# Editing a helical minibinder against a Streptomyces lipoprotein

The site on this Streptomyces lipoprotein posed a problem of mixed chemistry. Its strands and loops set aromatic rings among small polar residues and charges of both signs, so a binder had to cover greasy surface without stranding polar groups. All structures and outcomes here were computed, and none was measured in an assay.

Target sequence: MTFPAFRTYVTSLLTAGSLTAAAVSLTGCGLLGPSYDVKLEVAGPGSADIVYSFSGDNSGKTAVGQKLPWTKAQNVGFGFNEVSVNHPEPGTTCRIYVDDKLKDEQTKPDAKGYLSCYASLKR

Starting binder: DIPMKMLLKSLEKILKHQEKNPDESLDKPIKKIEKLVKIYSKLDKDGDEKLFEIIMRLEFLIEEAKETNDSKRFIFELERIIRMIERILQ

The two are predicted to dock like this:
């Protein structure tokens, strides 16, 4: 299944429009404008179900049952980057690094039980 | 940031309604968000990067909702967008 926004998003980076293009997240291929090296981290005991997105993804992805520590990195353009865990085990921490500099770190879930880190990147 | 606070309140109402009525068609929430997108897109005069990014995510949300009609996915993504706005405003 292809979504118009998803296909348009991927197609503007690649002319092929393949699932491989979506899977490799080529949004960070250094199109016109600044690019950033973003690293998402979740640290803590055991495993967690992790929700995340990089600039350009437009929607959340879920990585189920991930052993901690967990990291995922991508070169991306402007936009929001997010990583979160719902009702994490005590001691769970999220972090986002941009160009190797810590941009957000959270250790305390919000009132609804979400531990979330965000980094907004400029055009 | 008054525009972002007003947007947040409007989105919260939409979220709460759909959460209480999870089997209800997404047609109404889609229309409501389309109107919000139109209103707030016109307010981005000086390249407010954060407002621009929220508008883009809302556009994708309604596009995905139209294609899938997946209430659980819609609620999940709308809640994420709301949390992003809350972090912008804190």
């Amino acid at each position: 299944m292809t979504f118009p926004a998803f296909r348009t998003y991927v197609t503007s980076l690649l002319t092929a429009g393949s699932l491989t293009a979506a899977a490799v997240s080529l949004t960070g291929c250094g199109l016109l404008g600044p690019s950033y090296d973003v690293k998402l981290e979740v640290a803590g005991p055991g495993s967690a179900d992790i929700v995340y997105s990089f600039s350009g993804d437009n929607s959340g992805k879920t990585a189920v049952g991930q052993k901690l520590p967990w990291t995922k990195a991508q070169n991306v353009g402007f936009g929001f980057n997010e990583v979160s865990v719902n009702h994490p085990e005590p001691g769970t921490t999220c972090r986002i690094y941009v160009d190797d500099k810590l941009k957000d770190e959270q250790t305390k879930p919000d009132a609804k039980g979400y531990l979330s880190c965000y980094a907004s990147l400029k055009r | 940031d008054i525009p972002m606070k007003m947007l947040l309140k409007s989105l919260e109402k939409i979220l709460k309604h759909q959460e209480k009525n999870p089997d209800e068609s997404l047609d109404k929430p889609i229309k409501k968000i389309e109107k919000l997108v139109k209103i707030y897109s016109k307010l981005d005069k000086d390249g407010d990067e954060k407002l621009f990014e929220i508008i883009m995510r809302l556009e994708f949300l309604i596009e995905e909702a139209k294609e899938t009609n997946d209430s659980k996915r819609f609620i999940f993504e709308l809640e994420r967008i709301i949390r992003m706005i809350e972090r912008i405003l804190q």

The 90-residue binder faced the site with helices 3 and 4. Each variant was compared with its parent, the best design so far. Residues belong to the binder unless marked as the target's.

## T68S and I88L

Given T68S and I88L, the binder was predicted to bind about as before. Position 68 made no lasting target contact, and leucine at the end of helix 4 rested on target F80 as its isomer had. The parent stayed.

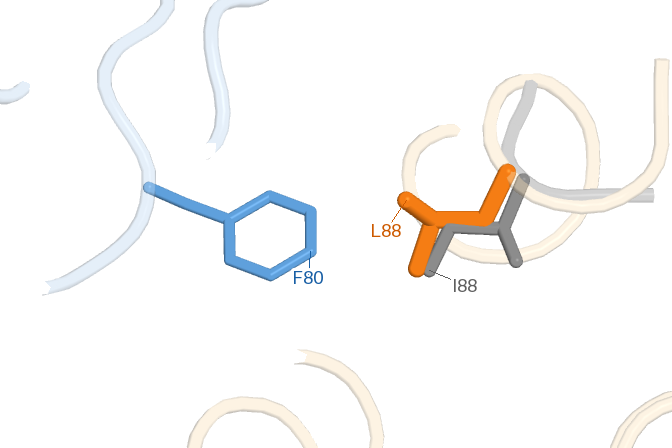
I88L beside target F80, with the old side chain gray, the new one orange and target residues blue. In every panel, a dashed line is a polar contact in that particular model; a bond that most other predictions lack is treated as absent in the text.

## T68I and R83A

With T68I and R83A, predicted binding went down. R83 in helix 4 had lain against target Y114, which alanine is probably too short to reach, but the variant could not be placed reliably. Both edits were dropped.

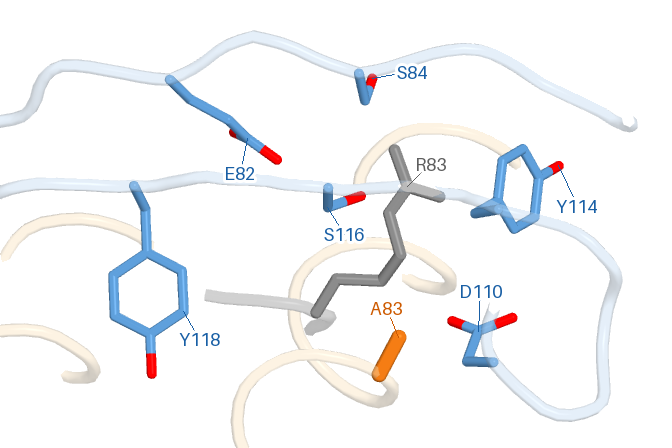
R83A near target E82, Y114 and Y118.

## R80K and R87E

The R80K and R87E pair hurt predicted binding badly, left no credible complex and was discarded. In helix 4, R80 had bonded to target S53 and E82, while R87 had paired with target D104. Lysine offers fewer hydrogen bonds than arginine, and glutamate might repel that aspartate.

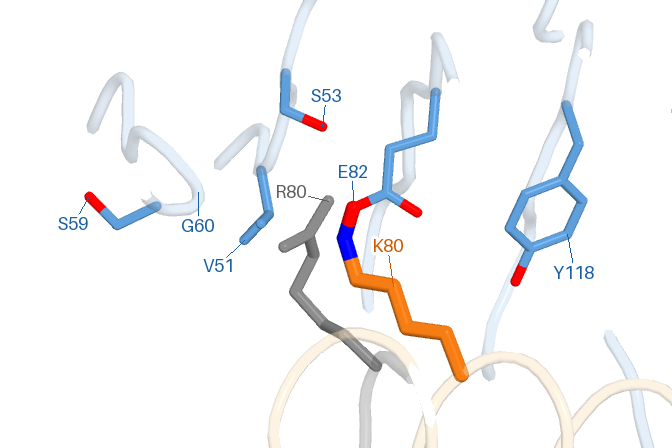
R80K near target V51, S53 and E82.

## E49V and R83K

When E49V and R83K were made, the binder was predicted to bind worse, in an uncertain orientation. Valine could not keep the salt bridge from E49 in helix 3 to target R123, and lysine lacks arginine's flat end for covering target Y114. Either might have mattered, and neither was kept.

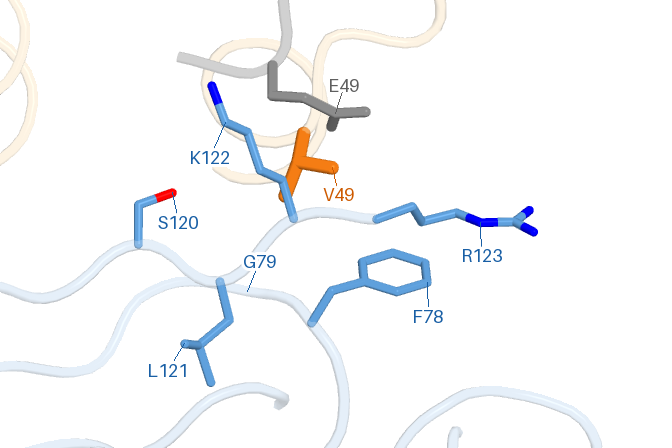
E49V near target K122 and R123.

## R57L and I88V

Given R57L and I88V, the binder was expected to bind better, and this became the parent. R57 in helix 3 had pressed on target F80 and hydrogen-bonded to its backbone. Leucine only grazed target D57, N58 and F80, while V88 kept contact with that ring. R83 gained a salt bridge to target E82, and R80 added packing on target S59 and E82, so the benefit may have been indirect.

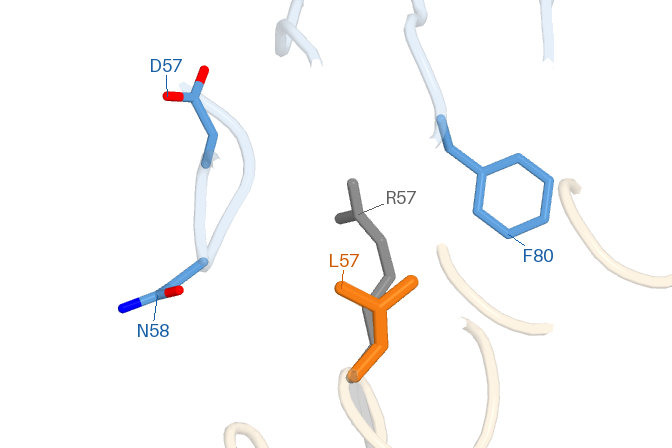
R57L near target D57, N58 and F80, with the old binder laid onto the new pose.

## E49I and F76V

With E49I and F76V, predicted binding fell sharply, and no dependable complex emerged. Isoleucine removed the charge facing target R123, and valine shrank the helix 4 side chain that had covered target V51. The two effects could not be separated, and the parent stood.

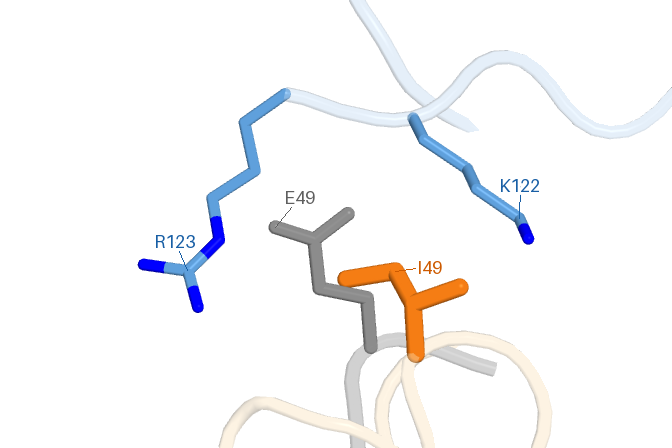
E49I near target K122 and R123.

## E79Q and R80Q

The E79Q and R80Q pair hurt predicted binding severely and was dropped. The binder sat differently, with position 79 no longer bonded to target Y114. Q80 still hydrogen-bonded to target S53 and E82 but could form no salt bridge. Since lysine had also appeared in a poor variant, the site may suit arginine's combination of charge and shape.

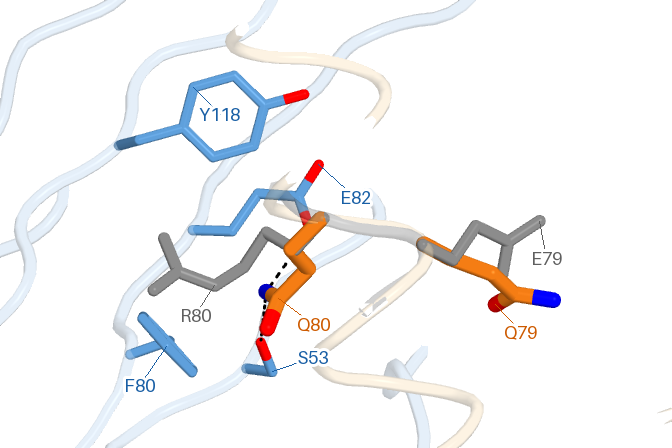
R80Q and E79Q with target S53, F80, E82 and Y118, the old binder laid onto the new pose.

## L15I and E59D

When L15I and E59D were made, the binder was predicted to bind about equally well. Position 15 in helix 1 lost a faint brush with target K112, and position 59 in helix 3 stayed clear of the target. Neither conservative edit was carried forward.

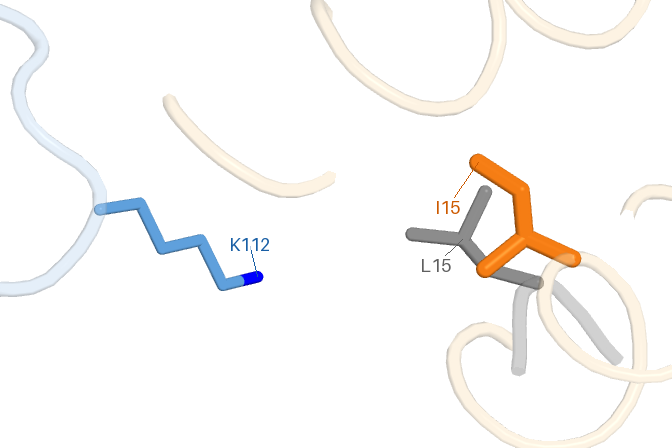
L15I near target K112.

## E77N and R87L

Given E77N and R87L, the binder was expected to bind much as before, so the parent remained. In a shifted pose, N77 kept the helix 4 hydrogen bond to the backbone of target G60. L87 gave up bonds to target D104 and S116 but still lay on target Y118, suggesting that its charge was dispensable.

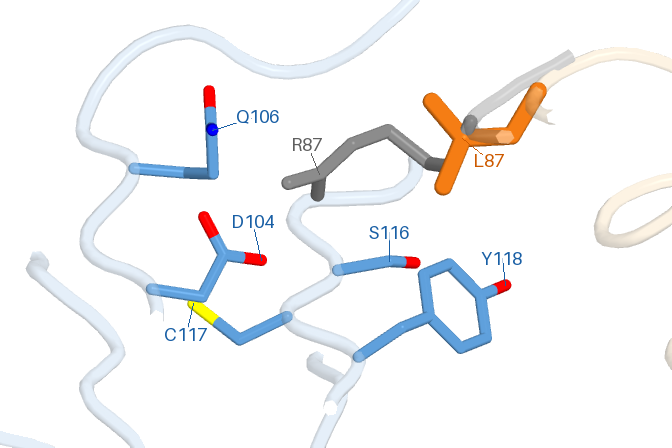
R87L near target D104, S116 and Y118.

## K50D and E53V

With K50D and E53V, both in helix 3, predicted binding went up, and the pair was kept. K50 had simply leaned on target S120, whereas D50 hydrogen-bonded to it and formed a salt bridge with target K122. Position 53 went from touching target G79 and F80 to contacting both rings, target F78 and F80. An acid beside lysine and a hydrophobe between aromatics were each plausible contributors.

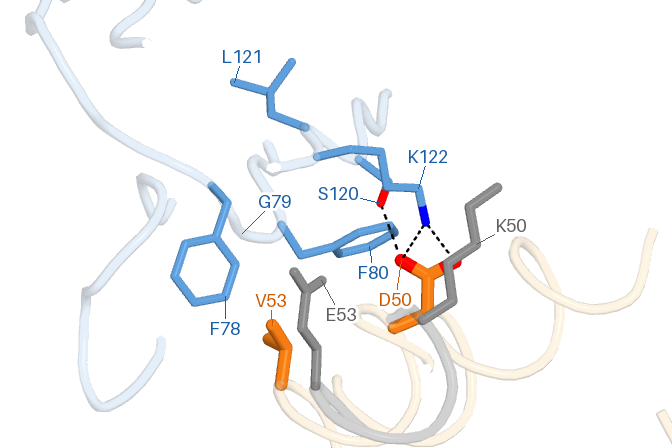
E53V and K50D near target F78, F80, S120 and K122.

## Q18Y and Y40V

The Q18Y and Y40V pair helped predicted binding and entered the parent. Neither position, in helices 1 and 2 respectively, held a target contact before or after, and E79 lost its packing on target Y114. The contacts did not explain the gain.

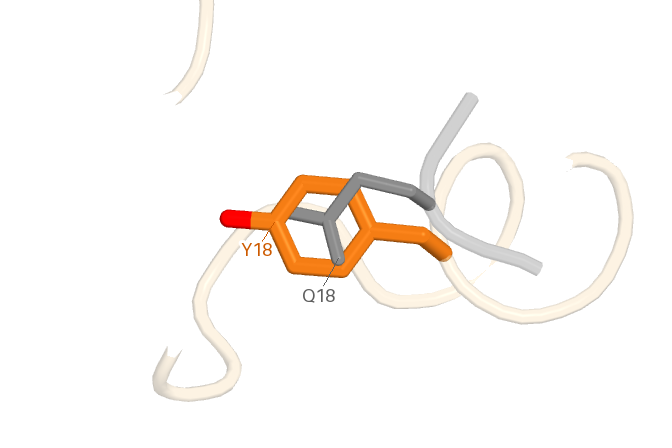
Q18Y, with no target residue close enough to be drawn.

## I55S and R87H

When I55S and R87H were made, the binder was predicted to bind better, and both were retained. Position 55 in helix 3 remained off the interface. H87 lost the salt bridge to target D104 but stayed against target Y118. A compact ring may suit that tyrosine, though the edit was never tested alone.

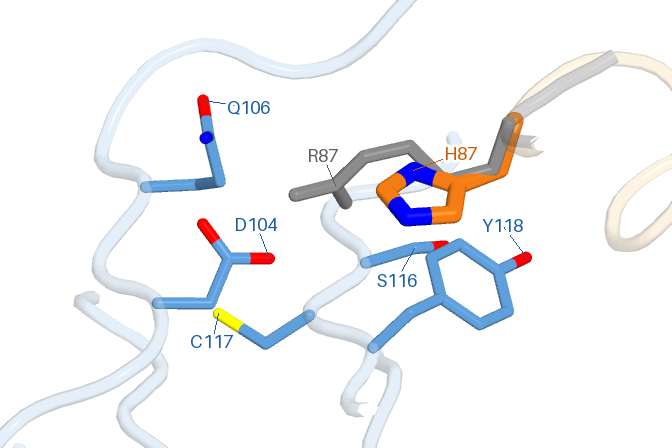
R87H near target D104, S116 and Y118.

## F76H and R83F

Given F76H and R83F, the binder was expected to bind far worse, and its placement became unreliable. Histidine brought polarity where F76 had covered target V51 and G60, and a rigid phenyl replaced the flexible arginine on target Y114. Either could have disturbed the fit, and the parent stayed.

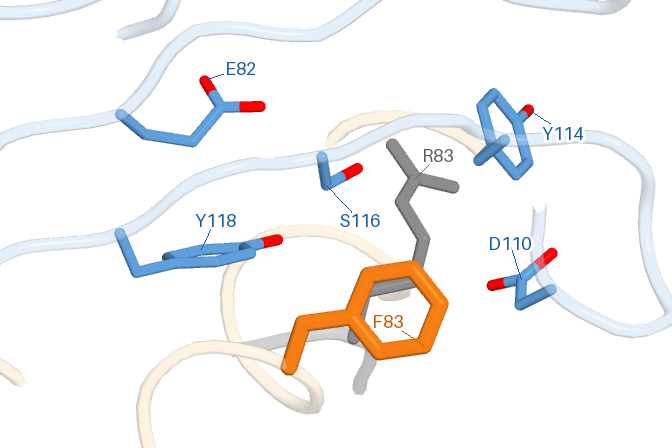
R83F near target E82, Y114 and Y118.

## E63R and R73K

With E63R and R73K, predicted binding stayed roughly level, and neither was adopted. Position 63 in helix 3 made no lasting contact. In helix 4, R73's hydrogen bond to target S59 faded to a light touch from lysine, suggesting that this bond mattered little.

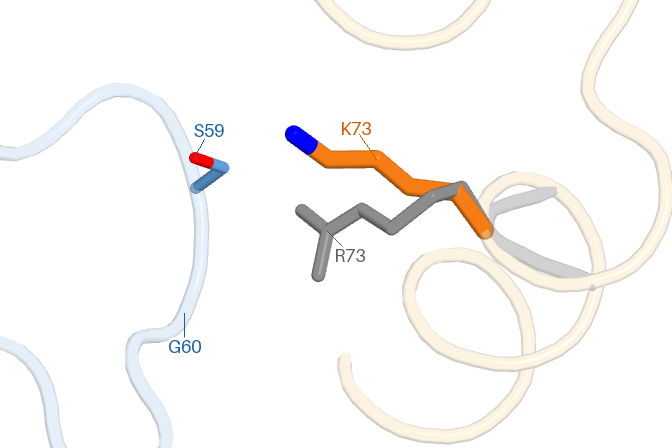
R73K near target S59 and G60.

## L57M and E77M

The L57M and E77M pair hurt predicted binding and was set aside. Position 57 remained marginal. M77 still touched target S59 but lost the hydrogen bond to the target G60 backbone, and both F76 and R80 came away from that glycine. Asparagine had preserved the bond in a neutral variant, so a polar tip probably helps here.

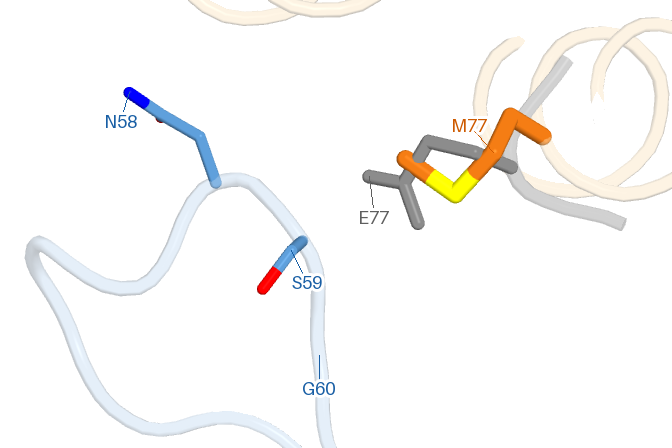
E77M near target N58, S59 and G60.

## E49R and R83A

When E49R and R83A were made, the binder was predicted to bind far worse, in a shifted pose, and both were dropped. R49 kept a hydrogen bond to the backbone of target R123, but like charges replaced the salt bridge. A83 left target Y114 and only skimmed target Y118. Both losses plausibly contributed.

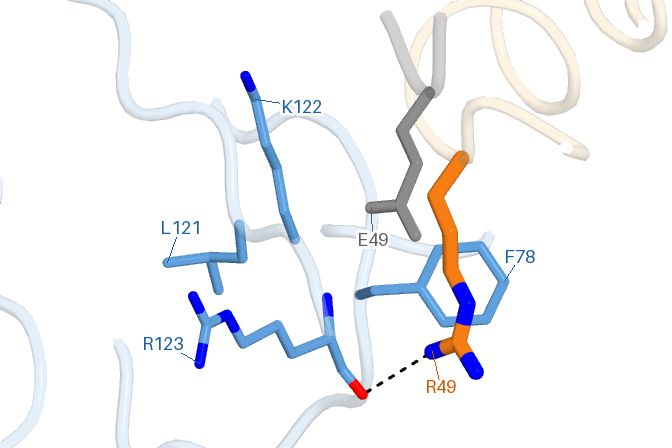
E49R near target F78, K122 and R123.

## D50E and F52G

Given D50E and F52G, the binder was expected to bind worse, so the parent stood. The longer E50 still bonded to target S120 but lost the salt bridge to target K122. Glycine removed F52's contact with target F78 and may also have loosened helix 3.

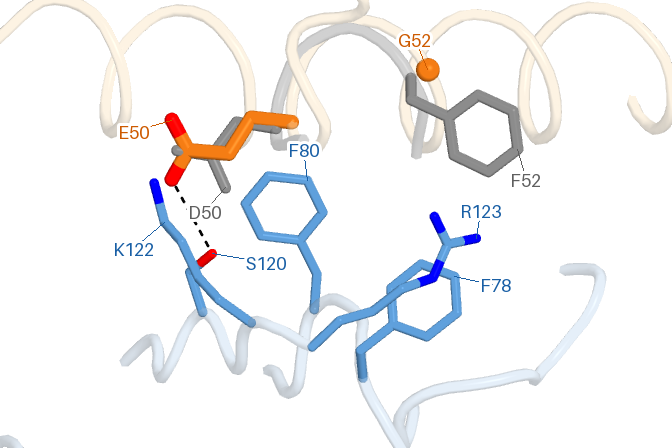
D50E and F52G near target F78, F80, S120 and K122.

## What this target wants

The best design carried Q18Y, Y40V, K50D, E53V, I55S, R57L, R87H and I88V. It was predicted to bind far better than the start, with a confidently modelled interface.

Final binder: DIPMKMLLKSLEKILKHYEKNPDESLDKPIKKIEKLVKIVSKLDKDGDEDLFVISMLLEFLIEEAKETNDSKRFIFELERIIRMIEHVLQ

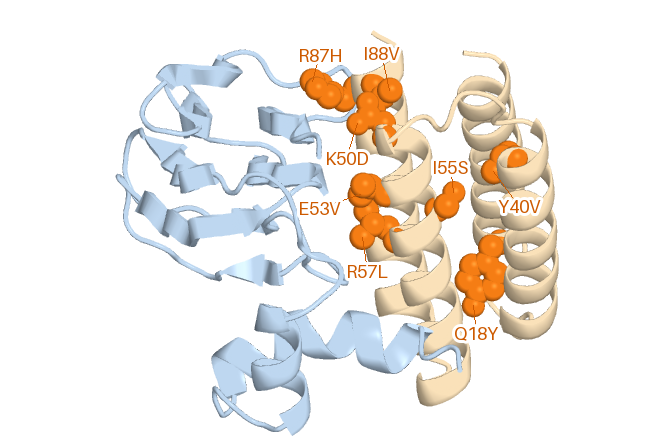
The final complex, with the target pale blue, the binder pale orange and side chains that differ from the start as orange spheres.

Because edits came in pairs, preferences at single positions remain inferences. On helix 3, the predictions favored acids facing the target's basic tail: E49 for target R123 and the short D50 for target K122 and S120. They also favored hydrophobic cover for target F78 and F80, supplied by F52, V53 and I54, with M84 and V88 joining from helix 4.

Along helix 4, they favored phenylalanine at 76 over target V51, a hydrogen-bonding side chain at 77 for the target G60 backbone, arginine at 80 for target S53 and E82, and arginine at 83 against target Y114. Position 87 appeared to need contact with target Y118 more than a positive charge, and histidine served.

The predictions argued against removing or reversing the charge at 49, stripping the ring from 52, putting an acid at 87, or replacing F76, R80 or R83, even with a similar residue.